# Side-chain swaps in a minibinder against an HTH hxlR-type domain-containing protein

An arginine projects from a strand of the target, an HTH hxlR-type domain-containing protein, and meets both acidic and basic side chains of a 76-residue helical minibinder. The structures and binding outcomes described here are all predictions, with no affinity measurements behind them.

Target sequence: MGKIKETSTHFENKKMLADECSEVYAAGIIGGQWSLVICSWLTNGKMRFGELKKAIPNITERMLTMQLRKLEKHRILTRTVYAEVPPRVEYELTEIGYELKPIITQLEQWGERHKNLDIK

Starting binder sequence: PEPPATPDQRRLFREAKDDLTAFLRSGREVGDESEMLWEIAVGAYEDGPSAHKRKLEPVLQAYARRRAESQRRAAQ

Backbone model:
């Protein structure tokens, strides 16, 4: 959802819909271009920033950092800093984050079916 | 022998190092923006050749000291 004018009507409508519709609320947390792909990789275990960057084609370093921070703020993953020299940072899904795994699987399956609708 | 850095690795290294260094010189407080710069620099460190790693280490260590100072102040 892109930035819109901060007129009272548009801003109030977006907040009100998320309050009344759990799917819209969830989309506000995980509905980024990259959020579900990041979570999908993390279902296989914790990963470092560079490993995620290599695993996700065409994501920029800035975009990856922004998405990881958003997911951390919403408690979908945890970020662990190992205070060694040089420092090491690892990302891991939380218990709530792992609940996304079957949802991601169903979304992937639906997406594959939808991509193939024109073959008929 | 270690493969030479790619153009993308060299660009990332230069930008990450310069951005984090500029933050450290600015005197601004550690926060969300500086943590993003630091993580990008950590990624550049992990991905780059030994020469990049050696040049990034002091900047990463300086940031870690600044973060630890900030955490001590917040705990008081």
């Amino acid at each position: 959802m892109g930035k819109i004018k901060e007129t009272s009507t548009h801003f109030e409508n977006k907040k009100m819909l998320a309050d009344e519709c759990s799917e819209v609320y969830a989309a506000g947390i995980i509905g980024g271009q990259w959020s579900l792909v990041i979570c999908s990789w993390l279902t296989n275990g914790k990963m470092r920033f560079g490993e995620l960057k290599k695993a996700i084609p065409n994501i920029t370093e800035r975009m990856l950092t922004m998405q990881l921070r958003k997911l951390e703020k919403h408690r979908i993953l945890t970020r662990t800093v190992y205070a060694e020299v040089p420092p090491r940072v690892e990302y891991e899904l939380t218990e709530i984050g792992y609940e996304l795994k079957p949802i991601i699987t169903q979304l992937e399956q639906w997406g594959e079916r939808h991509k193939n609708l024109d073959i008929k | 022998p270690e493969p030479p850095a790619t153009p993308d690795q060299r660009r990332l290294f230069r930008e990450a190092k310069d951005d984090l260094t500029a933050f450290l010189r600015s005197g601004r407080e550690v926060g969300d923006e500086s943590e993003m710069l630091w993580e990008i620099a950590v990624g550049a460190y992990e991905d780059g050749p030994s020469a990049h790693k050696r040049k990034l280490e002091p900047v990463l260590q300086a940031y870690a000291r600044r973060r630890a100072e900030s955490q001590r102040r917040a705990a008081q």

That arginine, target Arg79, belongs to a site built from helices, strands and loops, which the starting design engages mainly through helix 2. Every swap is in the binder, and each mutant is made from, and compared with, the best design so far.

## p.Leu12Lys and p.Glu39Arg

Binder Leu12, in helix 1, rests against target Glu61, while Glu39, in helix 2, forms salt bridges with target Arg69 and Arg79 and a hydrogen bond with Tyr91. By the model, this mutant is less likely to bind. No reliable pose emerges. Arginine facing arginines suggests repulsion, although either swap could contribute.

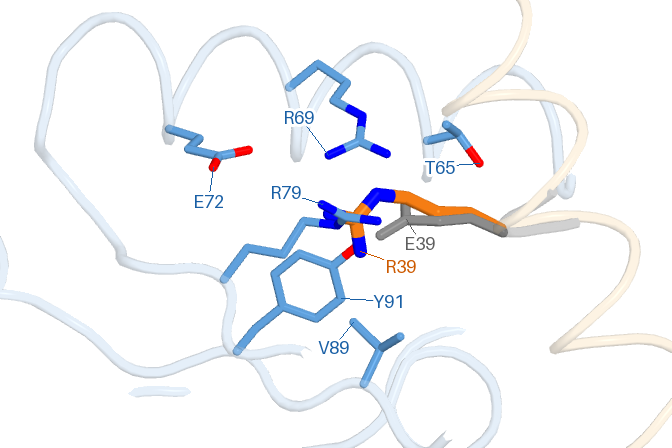
The p.Glu39Arg swap, overlaid on the earlier pose, shows the old side chain in gray, the new in orange, and target residues including Arg69, Arg79 and Tyr91 in blue. Throughout, dashed lines are the polar contacts of just the one model drawn; the discussion ignores those that don't recur across predictions.

## p.Asp32Tyr

Asp32, in binder helix 2, forms a salt bridge with target Lys73. Tyrosine is expected to leave affinity about the same, and is not kept. Its ring lies against target Arg69, perhaps offsetting the lost charge pair.

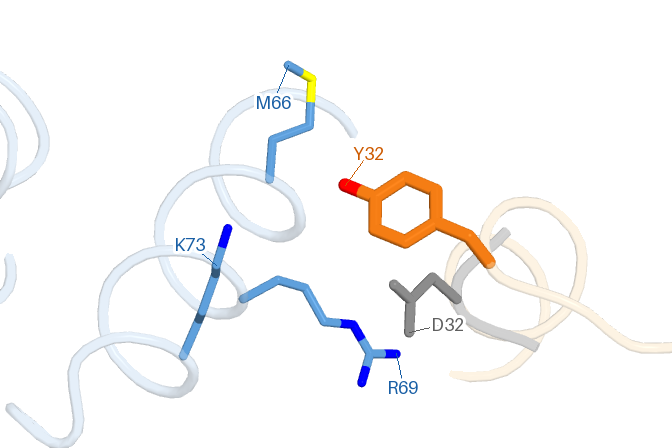
The p.Asp32Tyr swap appears with target Met66, Arg69 and Lys73.

## p.Arg11Asn

Arg11, in binder helix 1, only grazes target Glu61. Asparagine is expected to reduce affinity. The mutant cannot be placed with confidence, a result that so marginal a contact does not readily explain.

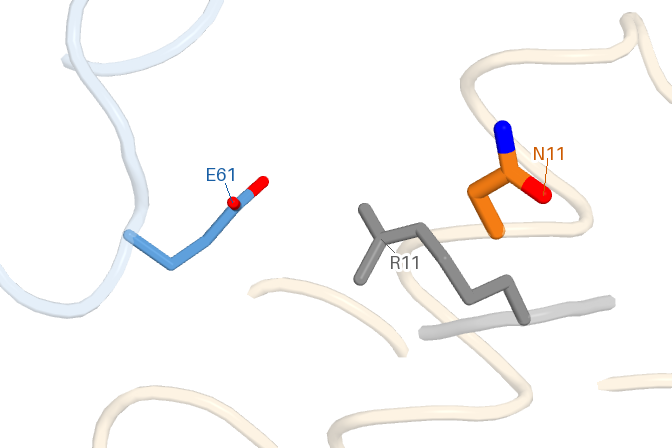
The p.Arg11Asn swap appears with target Glu61.

## p.Glu39Lys

This swap reverses the charge of binder Glu39, the partner of target Arg69, Arg79 and Tyr91. The model rates binding as less likely and finds no dependable pose. A positive side chain probably both forfeits the salt bridges and repels the arginines.

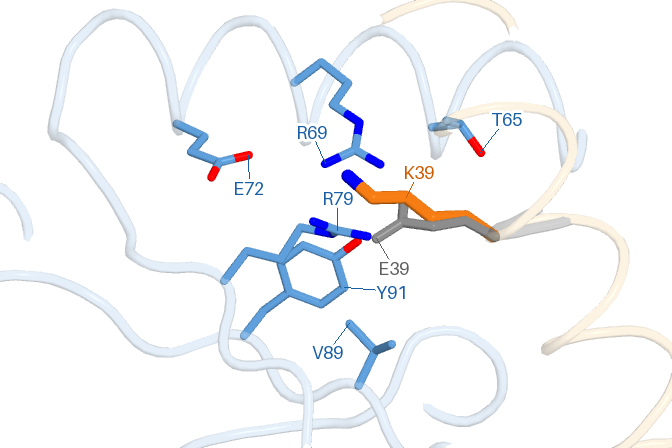
The p.Glu39Lys swap is overlaid on the earlier pose near target Arg69, Arg79 and Tyr91.

## p.Glu46Ser

Glu46, in binder helix 2, pairs with Arg48 in a target loop. Serine here reduces expected affinity. The binding geometry is uncertain, but a short, neutral side chain presumably cannot replace that salt bridge.

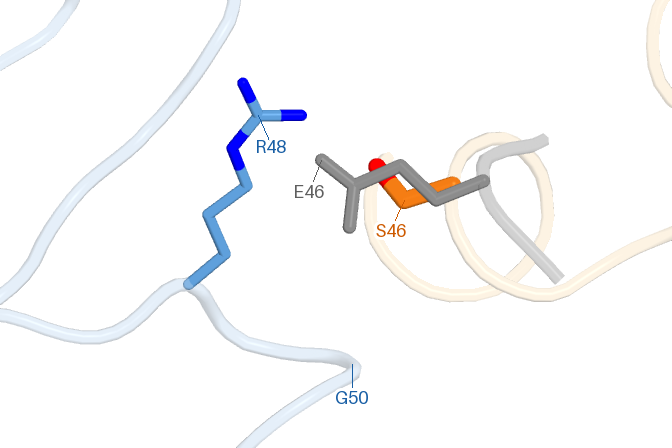
The p.Glu46Ser swap is drawn with target Arg48 and Gly50.

## p.Glu35Val and p.Asp47Leu

In binder helix 2, Glu35 makes a salt bridge to target Arg79 and a backbone hydrogen bond to Arg69, while binder Asp47 pairs with target Lys54. The mutant is less likely to bind, by the model, and has no settled pose. Losing acids opposite a basic surface is a plausible cause, though the two effects cannot be separated.

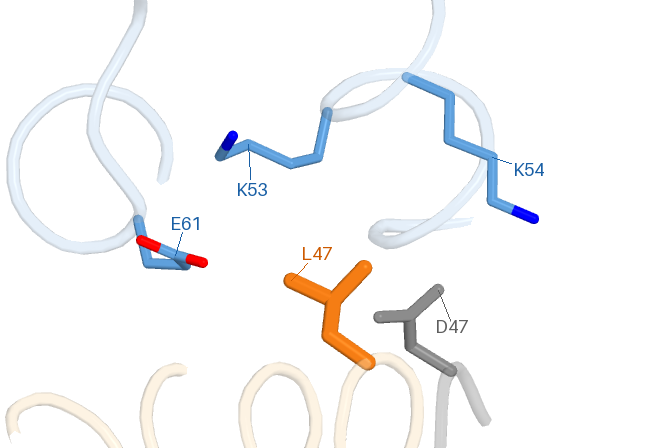
The p.Asp47Leu swap is drawn with target Lys53, Lys54 and Glu61.

## p.Leu12Ile and p.Asp32Leu

Binder Leu12 contacts target Glu61, and binder Asp32 pairs with target Lys73. Predicted binding is essentially unchanged, and neither swap is retained. Isoleucine preserves the Glu61 contact, while the new leucine just brushes target Arg69. The Lys73 salt bridge again seems dispensable in this background.

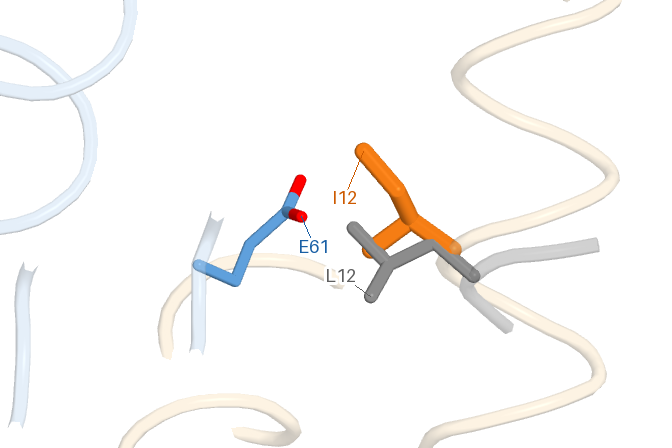
The p.Leu12Ile swap appears beside target Glu61.

## p.Leu12Asn

Here binder Leu12, lying against target Glu61, gives way to a polar residue of similar size. The swap is expected to reduce affinity, and no clear pose results. Since isoleucine is tolerated, the position probably needs nonpolar bulk, either against the glutamate's carbon chain or within the binder's own fold.

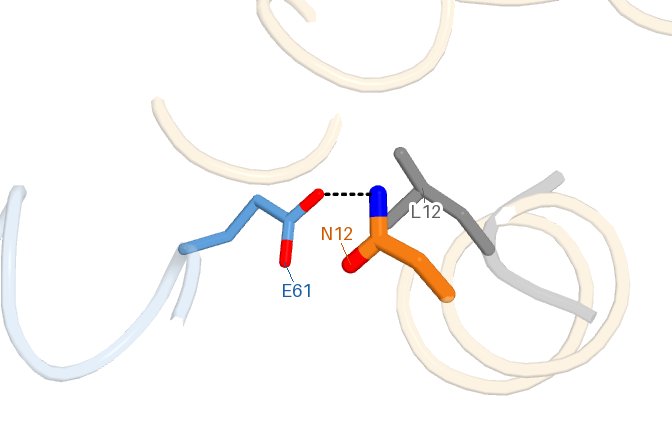
The p.Leu12Asn swap appears beside target Glu61.

## p.Glu39Trp

A large aromatic ring replaces binder Glu39, which links target Arg69, Arg79 and Tyr91. Binding becomes less likely, by the model. No convincing complex is predicted; tryptophan cannot form the salt bridges and may also crowd the site.

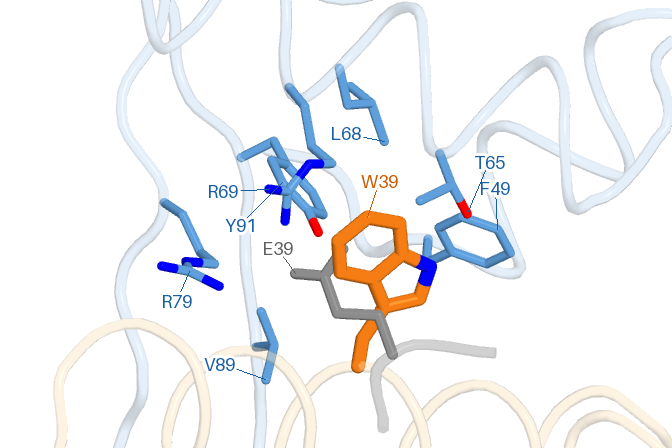
The p.Glu39Trp swap is shown with target residues including Phe49, Arg69, Arg79 and Tyr91.

## p.Tyr45Trp

Tyr45, in binder helix 2, sits against Pro86 in a target loop. The model finds this mutant about as likely to bind, so tyrosine stays. Tryptophan covers the same proline, and binder Trp38 gains contact with target Val81. Either aromatic face seems adequate for the proline ring.

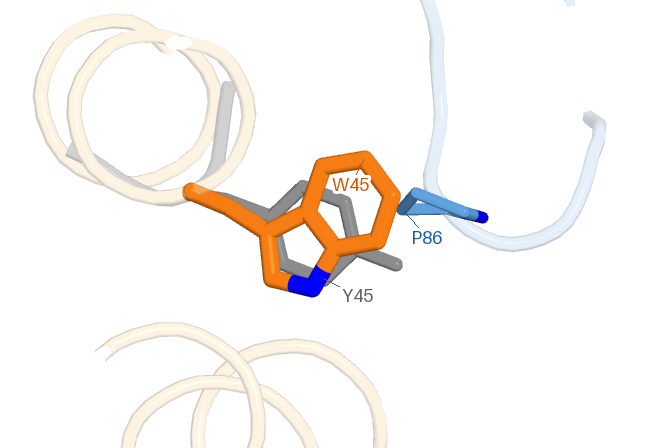
The p.Tyr45Trp swap is shown with target Pro86.

## p.Glu39Asp and p.Ala64Leu

One swap shortens binder Glu39, the acid facing target Arg69, Arg79 and Tyr91. The other enlarges Ala64, in binder helix 3, which has no consistent target contact. Together they are expected to enhance affinity greatly, and this mutant becomes the best design so far.

Binder Asp39 loses the Arg69 salt bridge but keeps the bonds to Arg79 and Tyr91, and nestles against target Phe49 and Val89. Binder Leu64 reaches target Ala83, while binder Glu35, Trp38 and Ile40 gain packing against target Arg79, Val81 and Thr65, respectively. The shorter acid may let helix 2 sit closer as leucine extends the nonpolar interface, but neither swap can be credited alone.

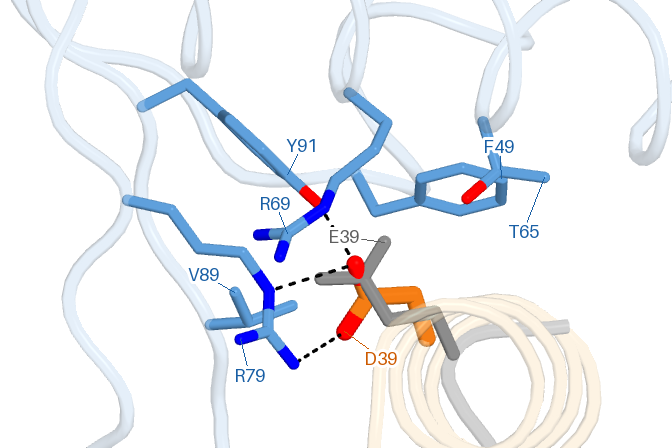
The p.Glu39Asp swap appears among target residues including Phe49, Arg79, Val89 and Tyr91.

## p.Leu60Lys

Leu60, in binder helix 3, leans on target Pro87. With lysine, the binder is far less likely to bind, by the model. No trustworthy pose remains, plausibly because burying a charge against a nonpolar loop is costly.

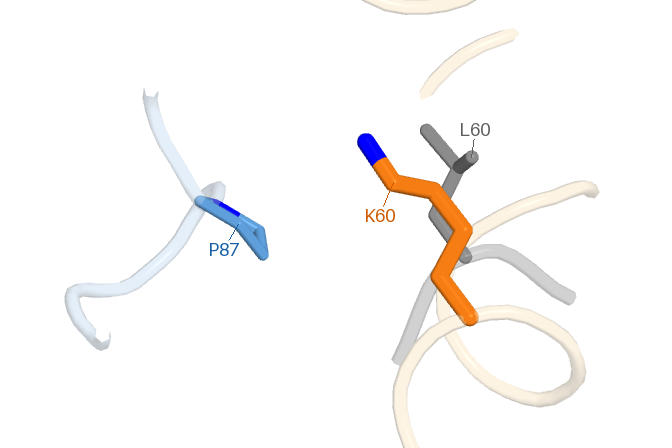
The p.Leu60Lys swap is drawn with target Pro87.

## p.Leu64Ser and p.Arg67Ala

In binder helix 3, Leu64 touches target Ala83, and Arg67 lies against target Val81, near the like charge of Arg79. A large reduction in affinity is expected. Serine merely skims target Pro87, alanine makes no lasting contact, and binder Glu35, Trp38 and Asp39 all lose some packing. Bulk on helix 3 may therefore support the wider interface, outweighing any relief of charge repulsion.

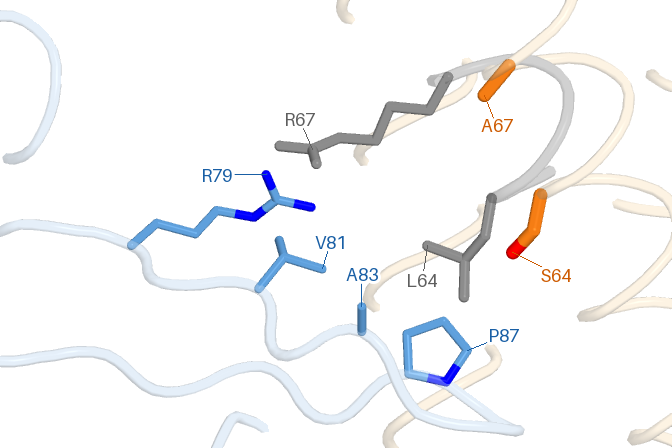
The p.Leu64Ser and p.Arg67Ala swaps appear with target Arg79, Val81, Ala83 and Pro87.

## p.Asp47Glu

Binder Asp47, paired with target Lys54, is lengthened by one carbon. Expected affinity holds roughly steady, and aspartate remains. Glutamate scarcely meets the lysine, but a new salt bridge between binder Asp19 and target Arg62 may compensate.

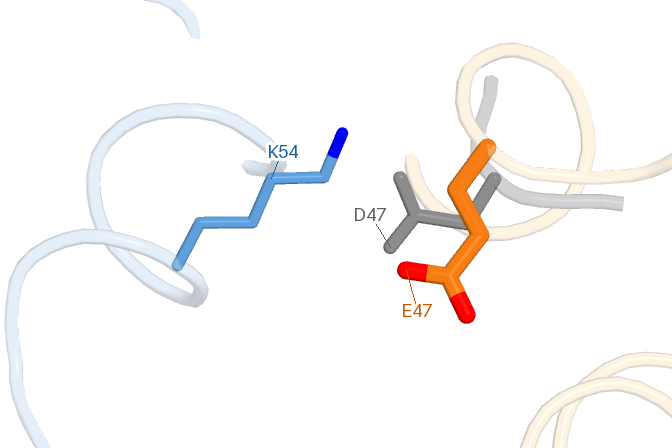
The p.Asp47Glu swap is shown beside target Lys54.

## p.Asp32Met

In the best design so far, binder Asp32 forms salt bridges with both target Arg69 and Lys73. Methionine makes binding less likely, by the model. It lies along Arg69 without pairing with either charge. Because tyrosine and leucine are tolerated in the starting background, the acid may matter more once it also engages Arg69.

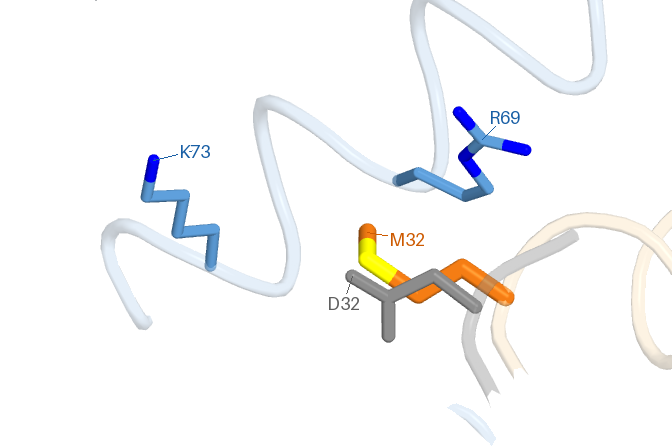
The p.Asp32Met swap is shown with target Arg69 and Lys73.

## p.Glu57Leu

Glu57, in binder helix 3, makes only glancing contact with target Val85. Leucine is expected to enhance affinity, and is carried forward in the best design so far. It settles against target Pro86, while binder Leu64 gains contact with target Pro87. A nonpolar side chain probably suits this valine and proline surface better than a carboxylate does.

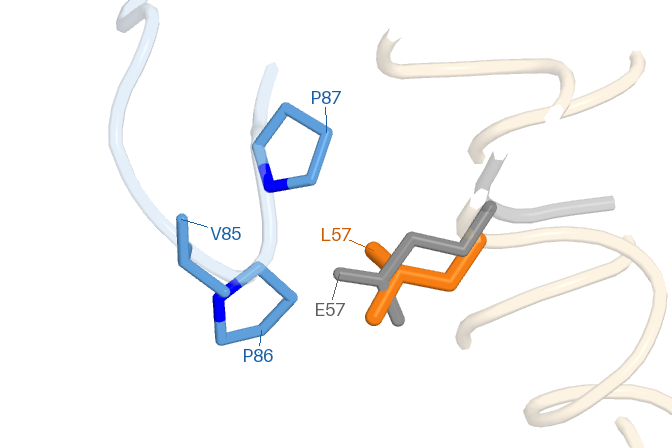
The p.Glu57Leu swap appears with target Val85, Pro86 and Pro87.

## p.Glu35Asn and p.Glu46Asp

Binder Glu35 and Glu46 form salt bridges with target Arg79 and Arg48, respectively. The model judges this mutant much less likely to bind and leaves its placement unresolved. One swap removes a charge and the other shortens an acid's reach, so either bridge, or both, may fail.

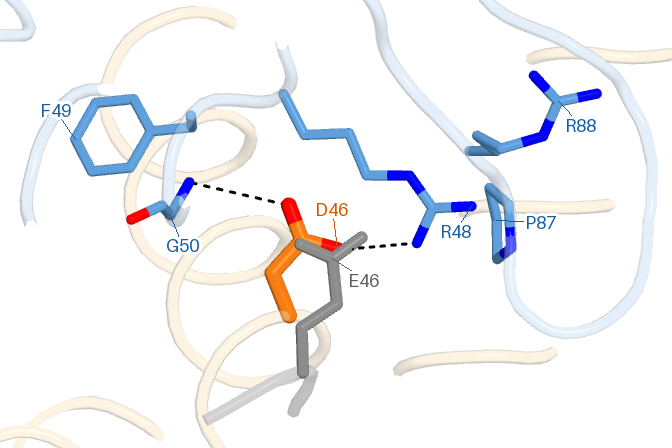
The p.Glu46Asp swap is drawn with target residues including Arg48, Phe49 and Arg88.

## p.Gln61Ile and p.Arg67Lys

In binder helix 3, Gln61 lightly touches target Val85, and Arg67 rests on target Val81 near Arg79. These swaps are expected to reduce affinity sharply. Without a reliable pose, the cause is unclear: lysine may not reproduce arginine's packing, or the branched isoleucine may disturb the helix.

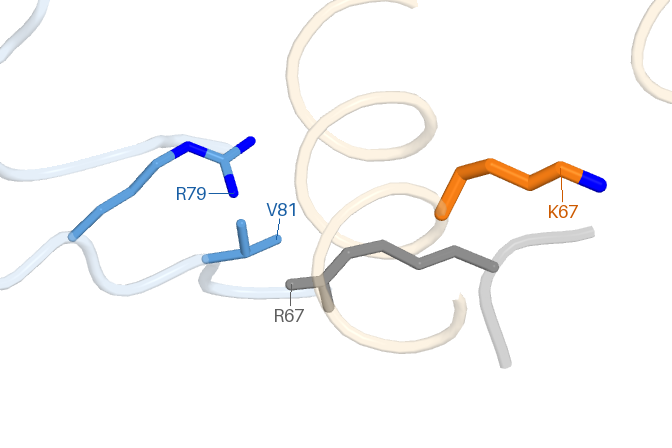
The p.Arg67Lys swap is overlaid on the earlier pose beside target Arg79 and Val81.

## The design carrying p.Glu39Asp, p.Glu57Leu and p.Ala64Leu

The best design overall combines these three swaps. By the model, it is far more likely to bind than the starting design, and its interface is predicted with confidence.

Final binder sequence: PEPPATPDQRRLFREAKDDLTAFLRSGREVGDESEMLWDIAVGAYEDGPSAHKRKLLPVLQAYLRRRAESQRRAAQ

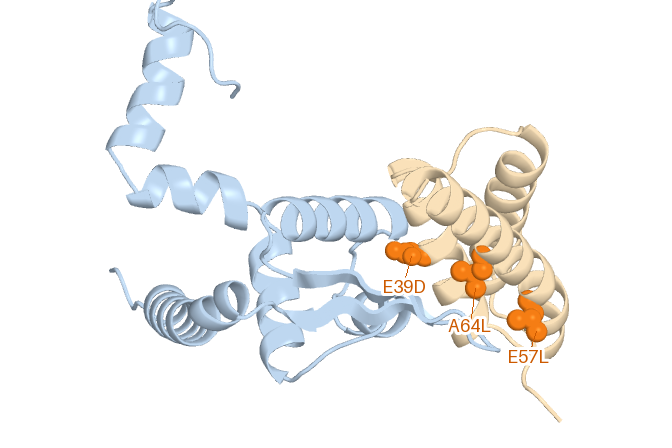
The final complex shows the target in pale blue and the binder in pale orange, with side chains that differ from the start as orange spheres.

## What this target wants from a binder

The predictions favor acids along binder helix 2, facing the target's basic residues: Glu35 and Asp39 toward Arg79, Glu46 toward Arg48, Asp32 toward Arg69, and either acid at position 47 near Lys54. Between them, binder Met36, Trp38, Ile40 and Val42 supply nonpolar packing, although no mutant tests these positions.

Against the target loop from Ala83 to Pro87, the predictions favor leucines at binder positions 57, 60 and 64, with either tyrosine or tryptophan at 45. They also favor leucine or isoleucine at binder position 12 and keeping Arg11 and Arg67. The preferences for Glu35, Leu64, Arg67, an acid at 47 and aspartate over glutamate at 39 rest on paired swaps.

By the model, the changes to avoid in the binder are a positive or bulky aromatic residue at 39, a polar residue at 12, lysine at 60, methionine at 32, loss of the acid at 46, and trimming 64 and 67 together.